# Nanobody variants against an Echinicola HPt domain-containing protein

The target is an HPt domain-containing protein from Echinicola.

Target sequence: MPNMIKSRNINMDKVHEMSEGDMEFQKELLQAIASSVEELKDRYEEAMAQRDEDLLHQARHKVRPTVTIFELRNLSQVLDEGKQIIRHDELEEKINVHHEQFLKVIDELLREIHEMNE

Starting nanobody, numbered sequentially along the chain: EVQLVESGGGVVQPGGSLRLSCAASGFTLSSYISYWYRQAAGIERELIARISSTGGTFYVDSVKGRFTISRDNSENTMYLQMNSLRAEDTGLYYCAKSNIEAALEGIPPIWGQGTLVTVSS

Structure prediction before any mutation:
């Protein structure tokens, strides 16, 4: 039953499709996805600290192709939730809860990517 | 101005050989991932071979053992040696370049104009 073990944070079928059986290319691709996610993490932290909706929009926009291509569903969902929270000027507690959820999703995604690159 | 120019196509008998060239200008070929694709009439382009920036090669099963991709960095040119050609190898052959960062952003590869290979008796 391979589907229960597949990463829910990243669609490995898309990674395999793009790699087309080239394992060295697959390793480089996964490393690049992880780096893009780490860059998003840094930009998201800055945008949330400044309450800067434009910077947040730029960060989401830059990562959107990667999120779409590799179907990073949990990351996509938390980014959409963050858009609503900042846009509605919610309570600080709700913003902090969202930020913690974002970091959890990021950490799980990165852990899964690194495990697959063993 | 980034350009890729394919050459070396022609008409050849089954079992014959051709060597395709892909001359690059406006960039250093070895800094990118380079591809050969082919397109038969009425069919989508299909990947046939890839050479990475570090020189690693990959081939699809239908050409493995018959085709060889290579790169001459001093001439900034990529080659496809095609041996044991078959009728189903007929098509328009394209070279293309990309890199992993472009792939993550959904940026399509840069394509050449194509060179026609016809395998017929």

All structures and effects on binding here are computed, not measured, and reflect a prediction model's view of the interface.

## CDR3 and CDR2 around target D22 and F25

The first variant carries I100->F in CDR3, where the binder's isoleucine rests against F25, E28 and L29 on a target helix. Predicted affinity is far lower than for the starting design. The nanobody can no longer be placed reliably, perhaps because a rigid ring is too bulky for this spot.

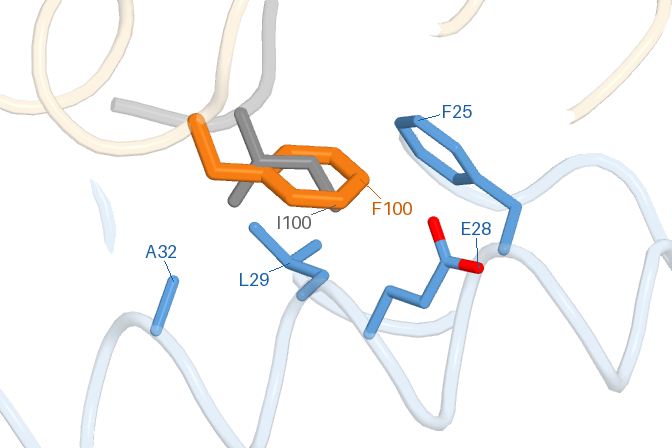
I100->F beside target F25, E28, L29 and A32, with the old side chain gray, the new one orange and target residues blue. The close-ups each come from a single predicted structure, whose polar contacts are dashed; the text follows the consensus of the predictions, so the two can differ.

R50->I and I100->L are tried together. R50, in CDR2, hydrogen-bonds to the target's S19 backbone, forms a salt bridge with D22 and, like I100, touches F25. The pair comes out far behind in the prediction, with no dependable binding mode. Losing arginine's polar contacts is a plausible cause, although the two mutations cannot be separated.

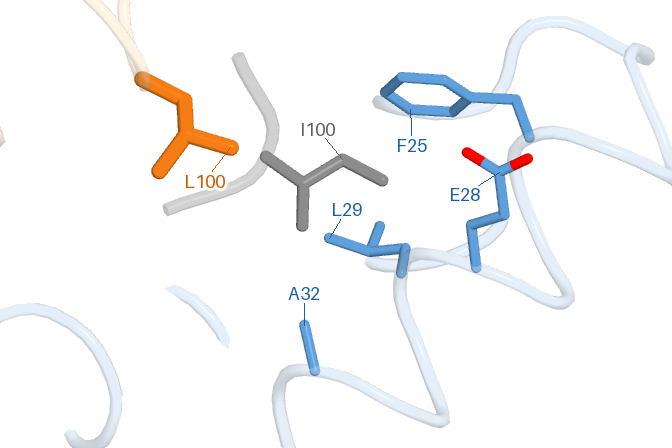
I100->L near target F25, E28 and L29, with the variant laid onto the earlier design's pose.

T57->I changes a CDR2 residue that has no lasting contact with the target. The modelled interface improves greatly, and this variant becomes the working design. I57 makes no lasting contact either, though binder R50 now also presses against target D22. The effect may be indirect; the contacts do not explain its size.

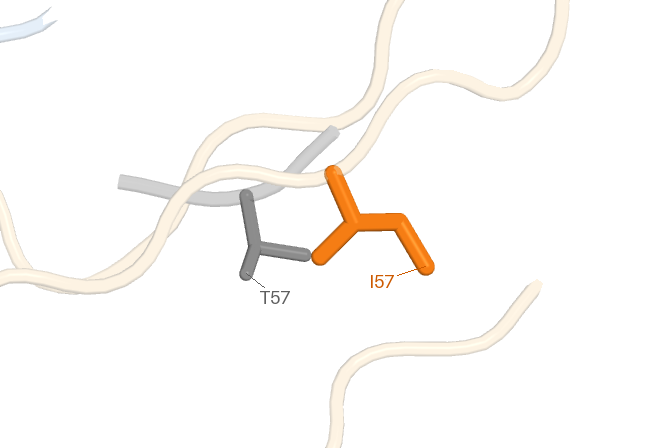
T57->I, with no target residue close enough to be drawn.

F58->V replaces the neighboring ring, which lies on the target's loop residues G21 and D22. The calculation strongly disfavors it and leaves the complex uncertain. Glycine exposes its backbone to a flat partner, and valine is probably too short to cover that surface.

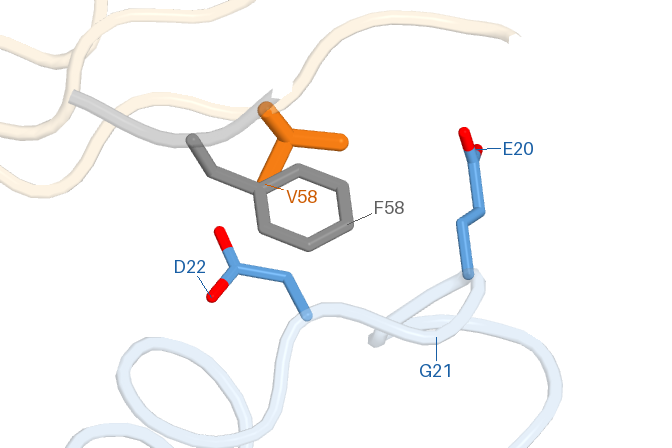
F58->V beside target E20, G21 and D22.

The next variant combines F58->R, at the same loop contact, with L104->I in CDR3. L104 sits against target A32 and I33, while its backbone hydrogen-bonds to target T66. This combination scores far below the working design and has no reliable placement. Either the lost ring or the altered branching could be responsible.

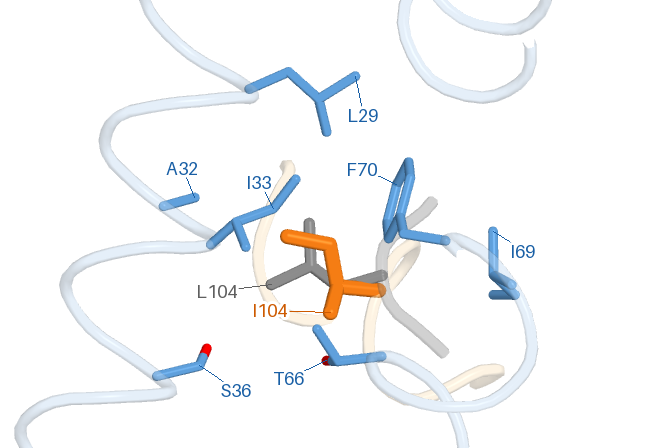
L104->I among target A32, I33, T66 and F70.

R50->Y exchanges an arginine that now hydrogen-bonds to the target's M18 and S19 backbone, pairs with E20 and D22, and touches F25. Predicted affinity is much lower, and no convincing complex emerges. Tyrosine offers bulk and a hydroxyl, but presumably cannot stand in for a positive charge beside the acidic loop.

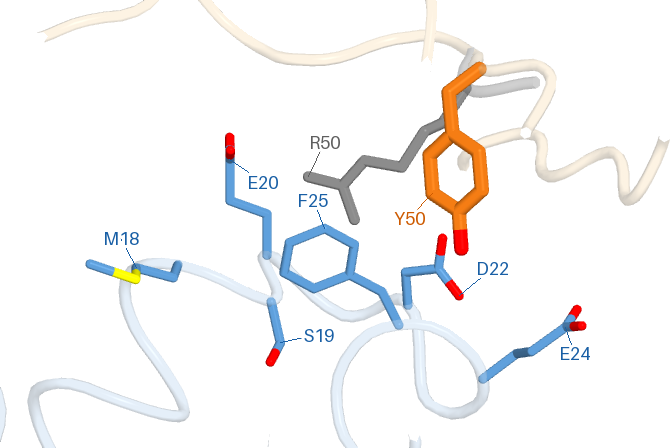
R50->Y near target M18, S19, E20 and D22, with the variant superimposed on the earlier design's pose.

## CDR1 and CDR3 against the target helices

In CDR1, I33->M alters a binder residue that leans on target F25. The variant comes out behind in the prediction. Methionine still reaches F25, so the cost may lie in its greater flexibility or a looser fit.

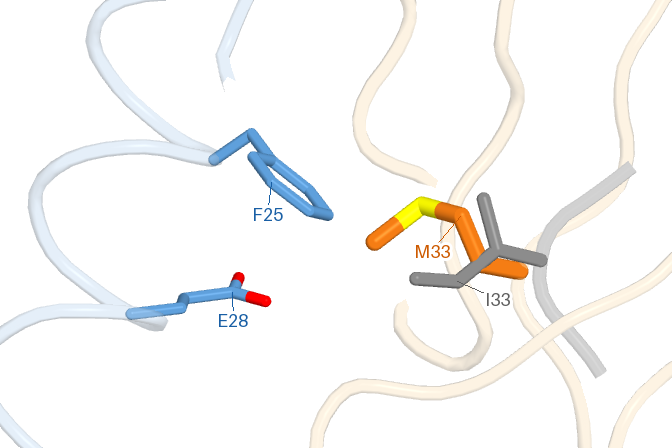
Binder I33->M beside target F25 and E28.

G106->N adds a side chain where CDR3 only grazes target I69. The modelled interface deteriorates, even though asparagine now rests on I69. A polar amide may be a poor partner for this hydrocarbon surface.

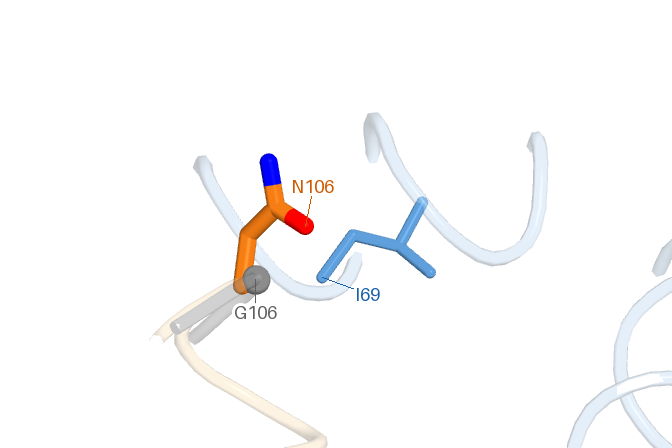
G106->N next to target I69.

G106->D puts a carboxylate at the same glancing contact. It scores below the working design, again with closer packing against target I69. Both results suggest that polar groups are unwelcome here, or that the loop needs glycine's backbone freedom.

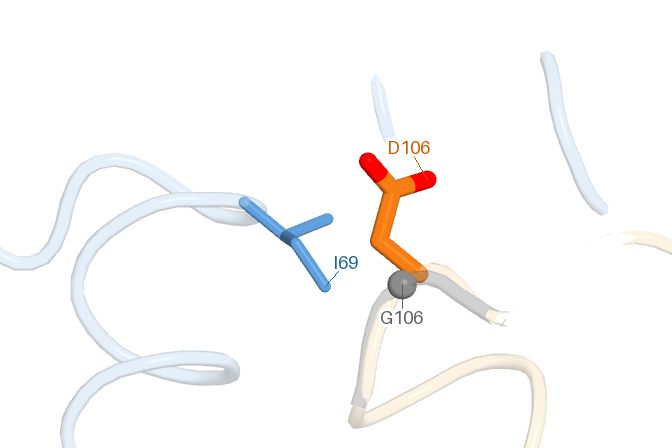
G106->D next to target I69.

I100->V trims one carbon from the side chain facing target F25, E28 and L29. Predicted affinity is lower. Valine keeps the same partners but probably fills the space less well. Taken with the phenylalanine result, this points to a narrow size preference.

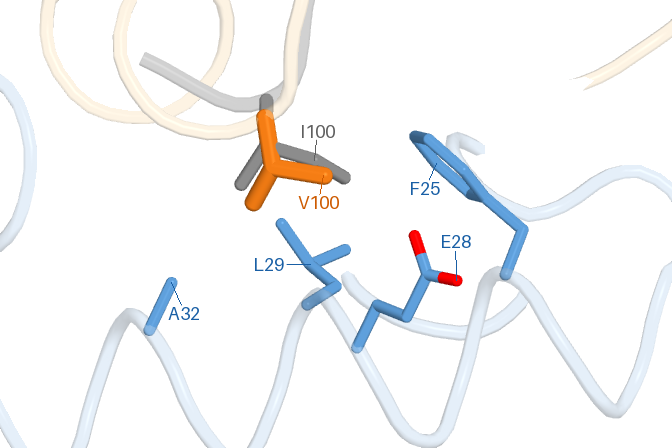
I100->V against target F25, E28 and L29.

## The acidic patch and the helix around target T66

S52->R in CDR2 arrives with E105->Q in CDR3. The serine has no persistent target partner, and the glutamate just brushes target P65 and I69. The calculation favors the pair, and both mutations join T57->I in the working design. R52 forms salt bridges with target D22 and E28, while Q105 settles against P65. Better charge complementarity is a likely reason, but neither mutation is tested alone.

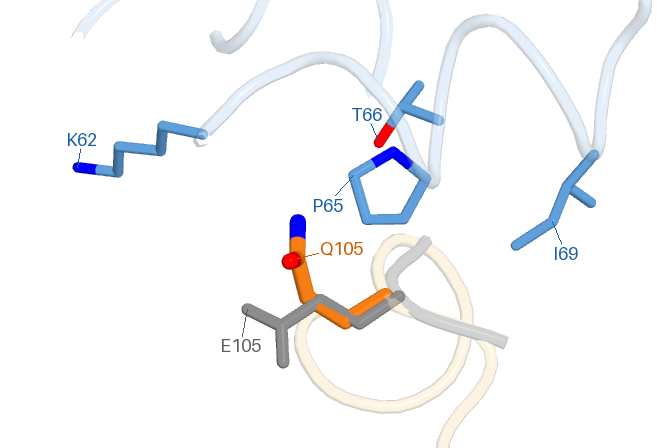
E105->Q beside target K62, P65, T66 and I69.

R50->G and L104->I together change the arginine that engages target S19, E20, D22 and F25 and the leucine beside target A32, I33 and T66. The variant comes out behind in the prediction. G50 has no stable contact, and binder L47 and F58 lose their packing on target E20 and G21, respectively. Binder Y35 now hydrogen-bonds to D22, and binder Y37 shifts its bond to the E20 backbone. I104 keeps the leucine's partners but loses the backbone-to-backbone bond with T66. The room left by glycine may let the tyrosines compensate in part.

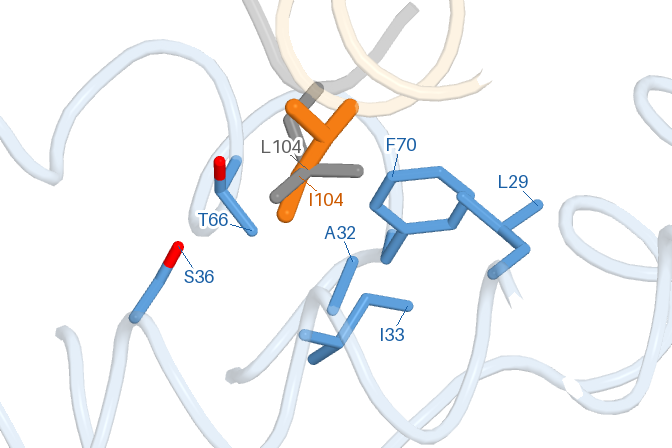
L104->I with target A32, I33, S36 and T66.

R50->L places a hydrocarbon where arginine pairs with target E20 and D22. The modelled interface deteriorates sharply, and the nanobody's position becomes uncertain. Leucine cannot supply the polar bonds and, unlike glycine, may obstruct neighbors that could.

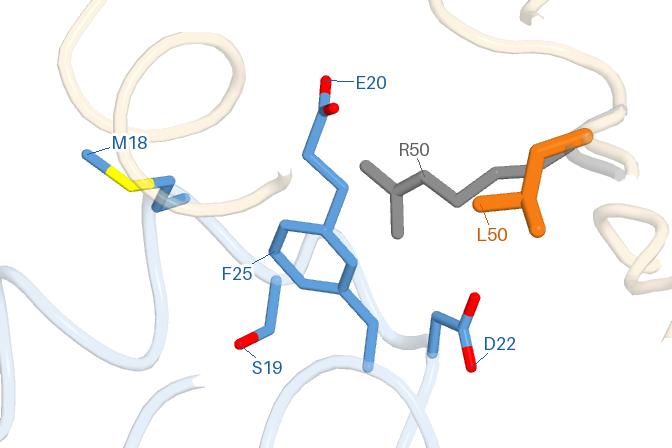
R50->L near target S19, E20, D22 and F25, with the variant overlaid on the earlier design's pose.

L104->Y and Q105->M alter adjacent CDR3 residues, the first lying on target A32 and I33, the second on P65. Predicted affinity is far lower. Y104 touches target A32, S36 and F70 but gives up I33 and the backbone-to-backbone bond with T66, while M105 only skims K62, P65, T66 and I69. The larger ring may displace the loop, though methionine could contribute too.

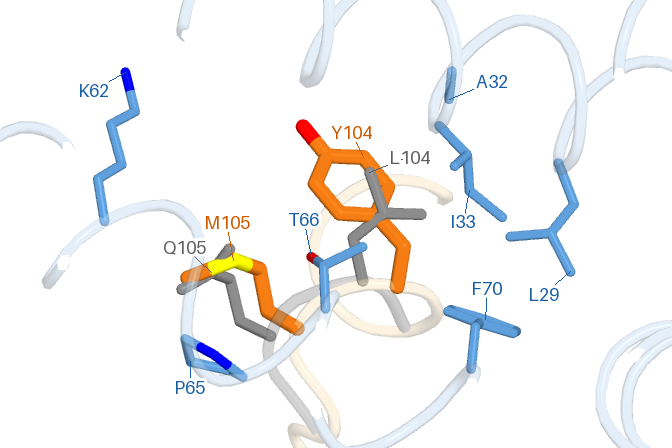
L104->Y and Q105->M among target A32, I33, P65, T66 and F70.

R52->L removes the charge that pairs with target D22 and E28. The variant scores about level with the working design, which keeps arginine. Leucine lies against target E24 and F25, so nonpolar packing apparently makes up for the salt bridges.

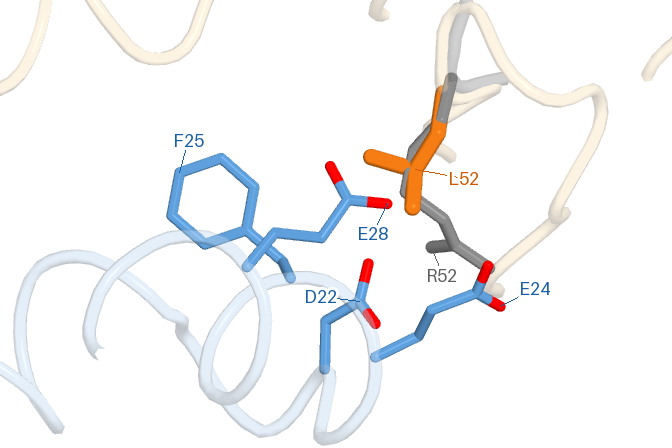
R52->L beside target D22, E24, F25 and E28.

Q105->L makes the residue resting on target P65 nonpolar. It is disfavored by the calculation. Leucine touches the same proline, so the contacts offer no clear explanation.

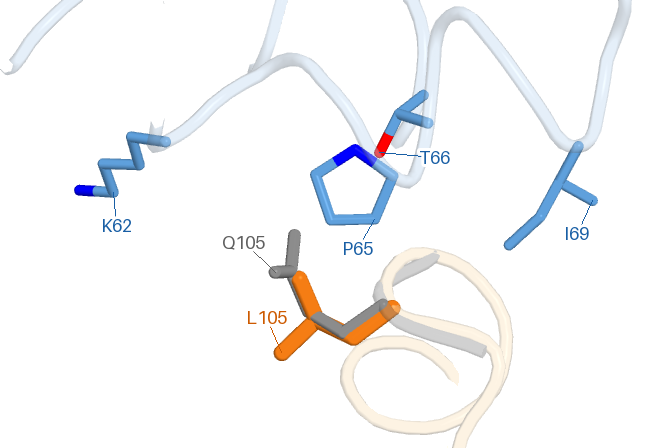
Q105->L near target K62, P65, T66 and I69.

R50->E with F58->V reverses the charge facing target E20 and D22 and removes the ring over G21 and D22. The pair scores far below the working design, without a trustworthy binding mode. Charge repulsion is likely, but F58->V alone has a similarly severe effect in an earlier working design.

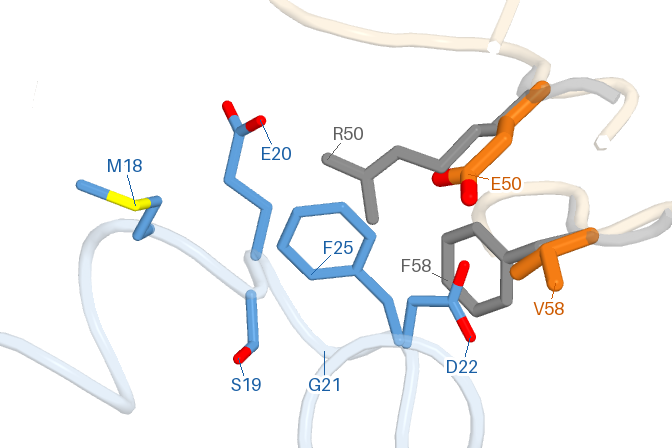
R50->E and F58->V near target E20, G21 and D22, with the variant laid onto the earlier design's pose.

## CDR3 on the hydrophobic surface from target M18 to F70

A103->I enlarges a small CDR3 side chain that touches target M18. Predicted affinity is higher, and the mutation enters the working design. Isoleucine reaches both M18 and F25, probably covering hydrophobic surface that alanine leaves open. Elsewhere, binder T54 gains a hydrogen bond to target E28.

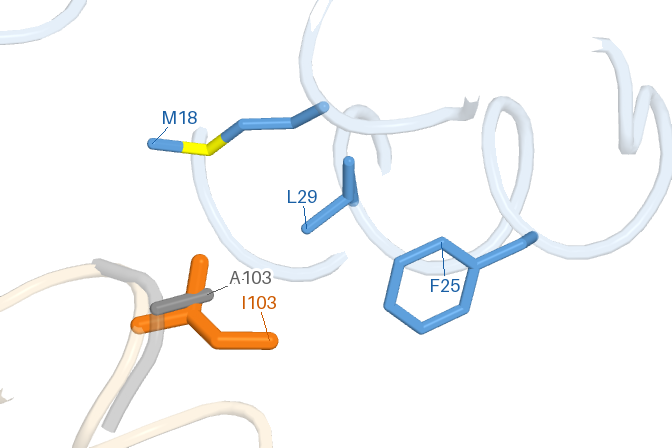
A103->I beside target M18, F25 and L29.

L104->N puts an amide of similar size in place of the leucine, which now contacts target A32, I33 and F70. The modelled interface deteriorates greatly. Asparagine hydrogen-bonds to target S36, T66 and the A32 backbone, but loses the leucine's hydrophobic contacts and the backbone-to-backbone bond with T66. Binder Q105 also loses a hydrogen bond to the target's K62 backbone. The new polar bonds seem unable to repay these losses, and leucine stays.

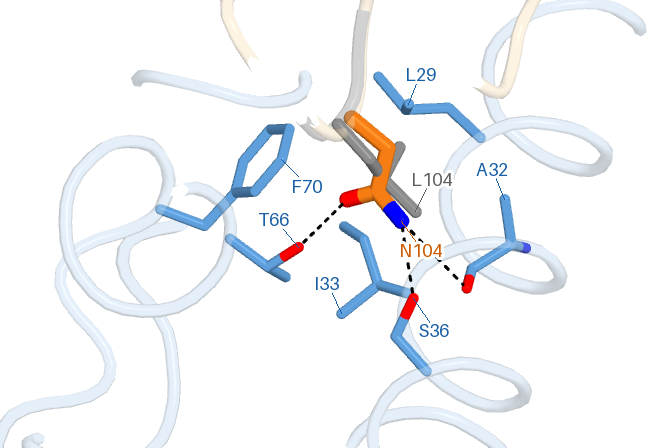
L104->N among target A32, I33, S36, T66 and F70.

## The interface as a whole

The best design carries T57->I, S52->R, E105->Q and A103->I. Its interface is modelled with confidence, and its predicted affinity is far higher than that of the starting nanobody.

Final sequence: EVQLVESGGGVVQPGGSLRLSCAASGFTLSSYISYWYRQAAGIERELIARIRSTGGIFYVDSVKGRFTISRDNSENTMYLQMNSLRAEDTGLYYCAKSNIEAILQGIPPIWGQGTLVTVSS

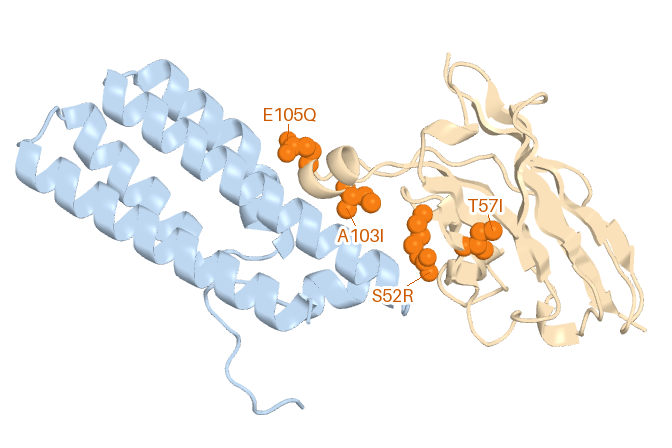
The whole final complex, with the target pale blue, the binder pale orange and side chains that differ from the start as orange spheres.

At the target's acidic E20–D22 loop, the predictions favor arginine at binder position 50, for salt bridges and backbone hydrogen bonding, and phenylalanine at 58 to lie across G21 and D22. Position 52 is more tolerant, accepting arginine or leucine. Isoleucine is strongly preferred to threonine at 57, despite making no persistent contact.

Around target F25, they favor branched hydrophobic side chains, with isoleucine at binder positions 33, 100 and 103. Leucine is preferred at 104, where it meets target A32, I33 and F70 while its backbone pairs with T66. Glutamine at 105 and glycine at 106 complete that stretch of CDR3.

The calculations argue against replacing R50 or F58, enlarging or shrinking I100, and placing polar side chains at 104 or 106. Added contacts are not enough in themselves: the favored side chains appear to match the target's local shape and polarity while preserving the backbone hydrogen bonds.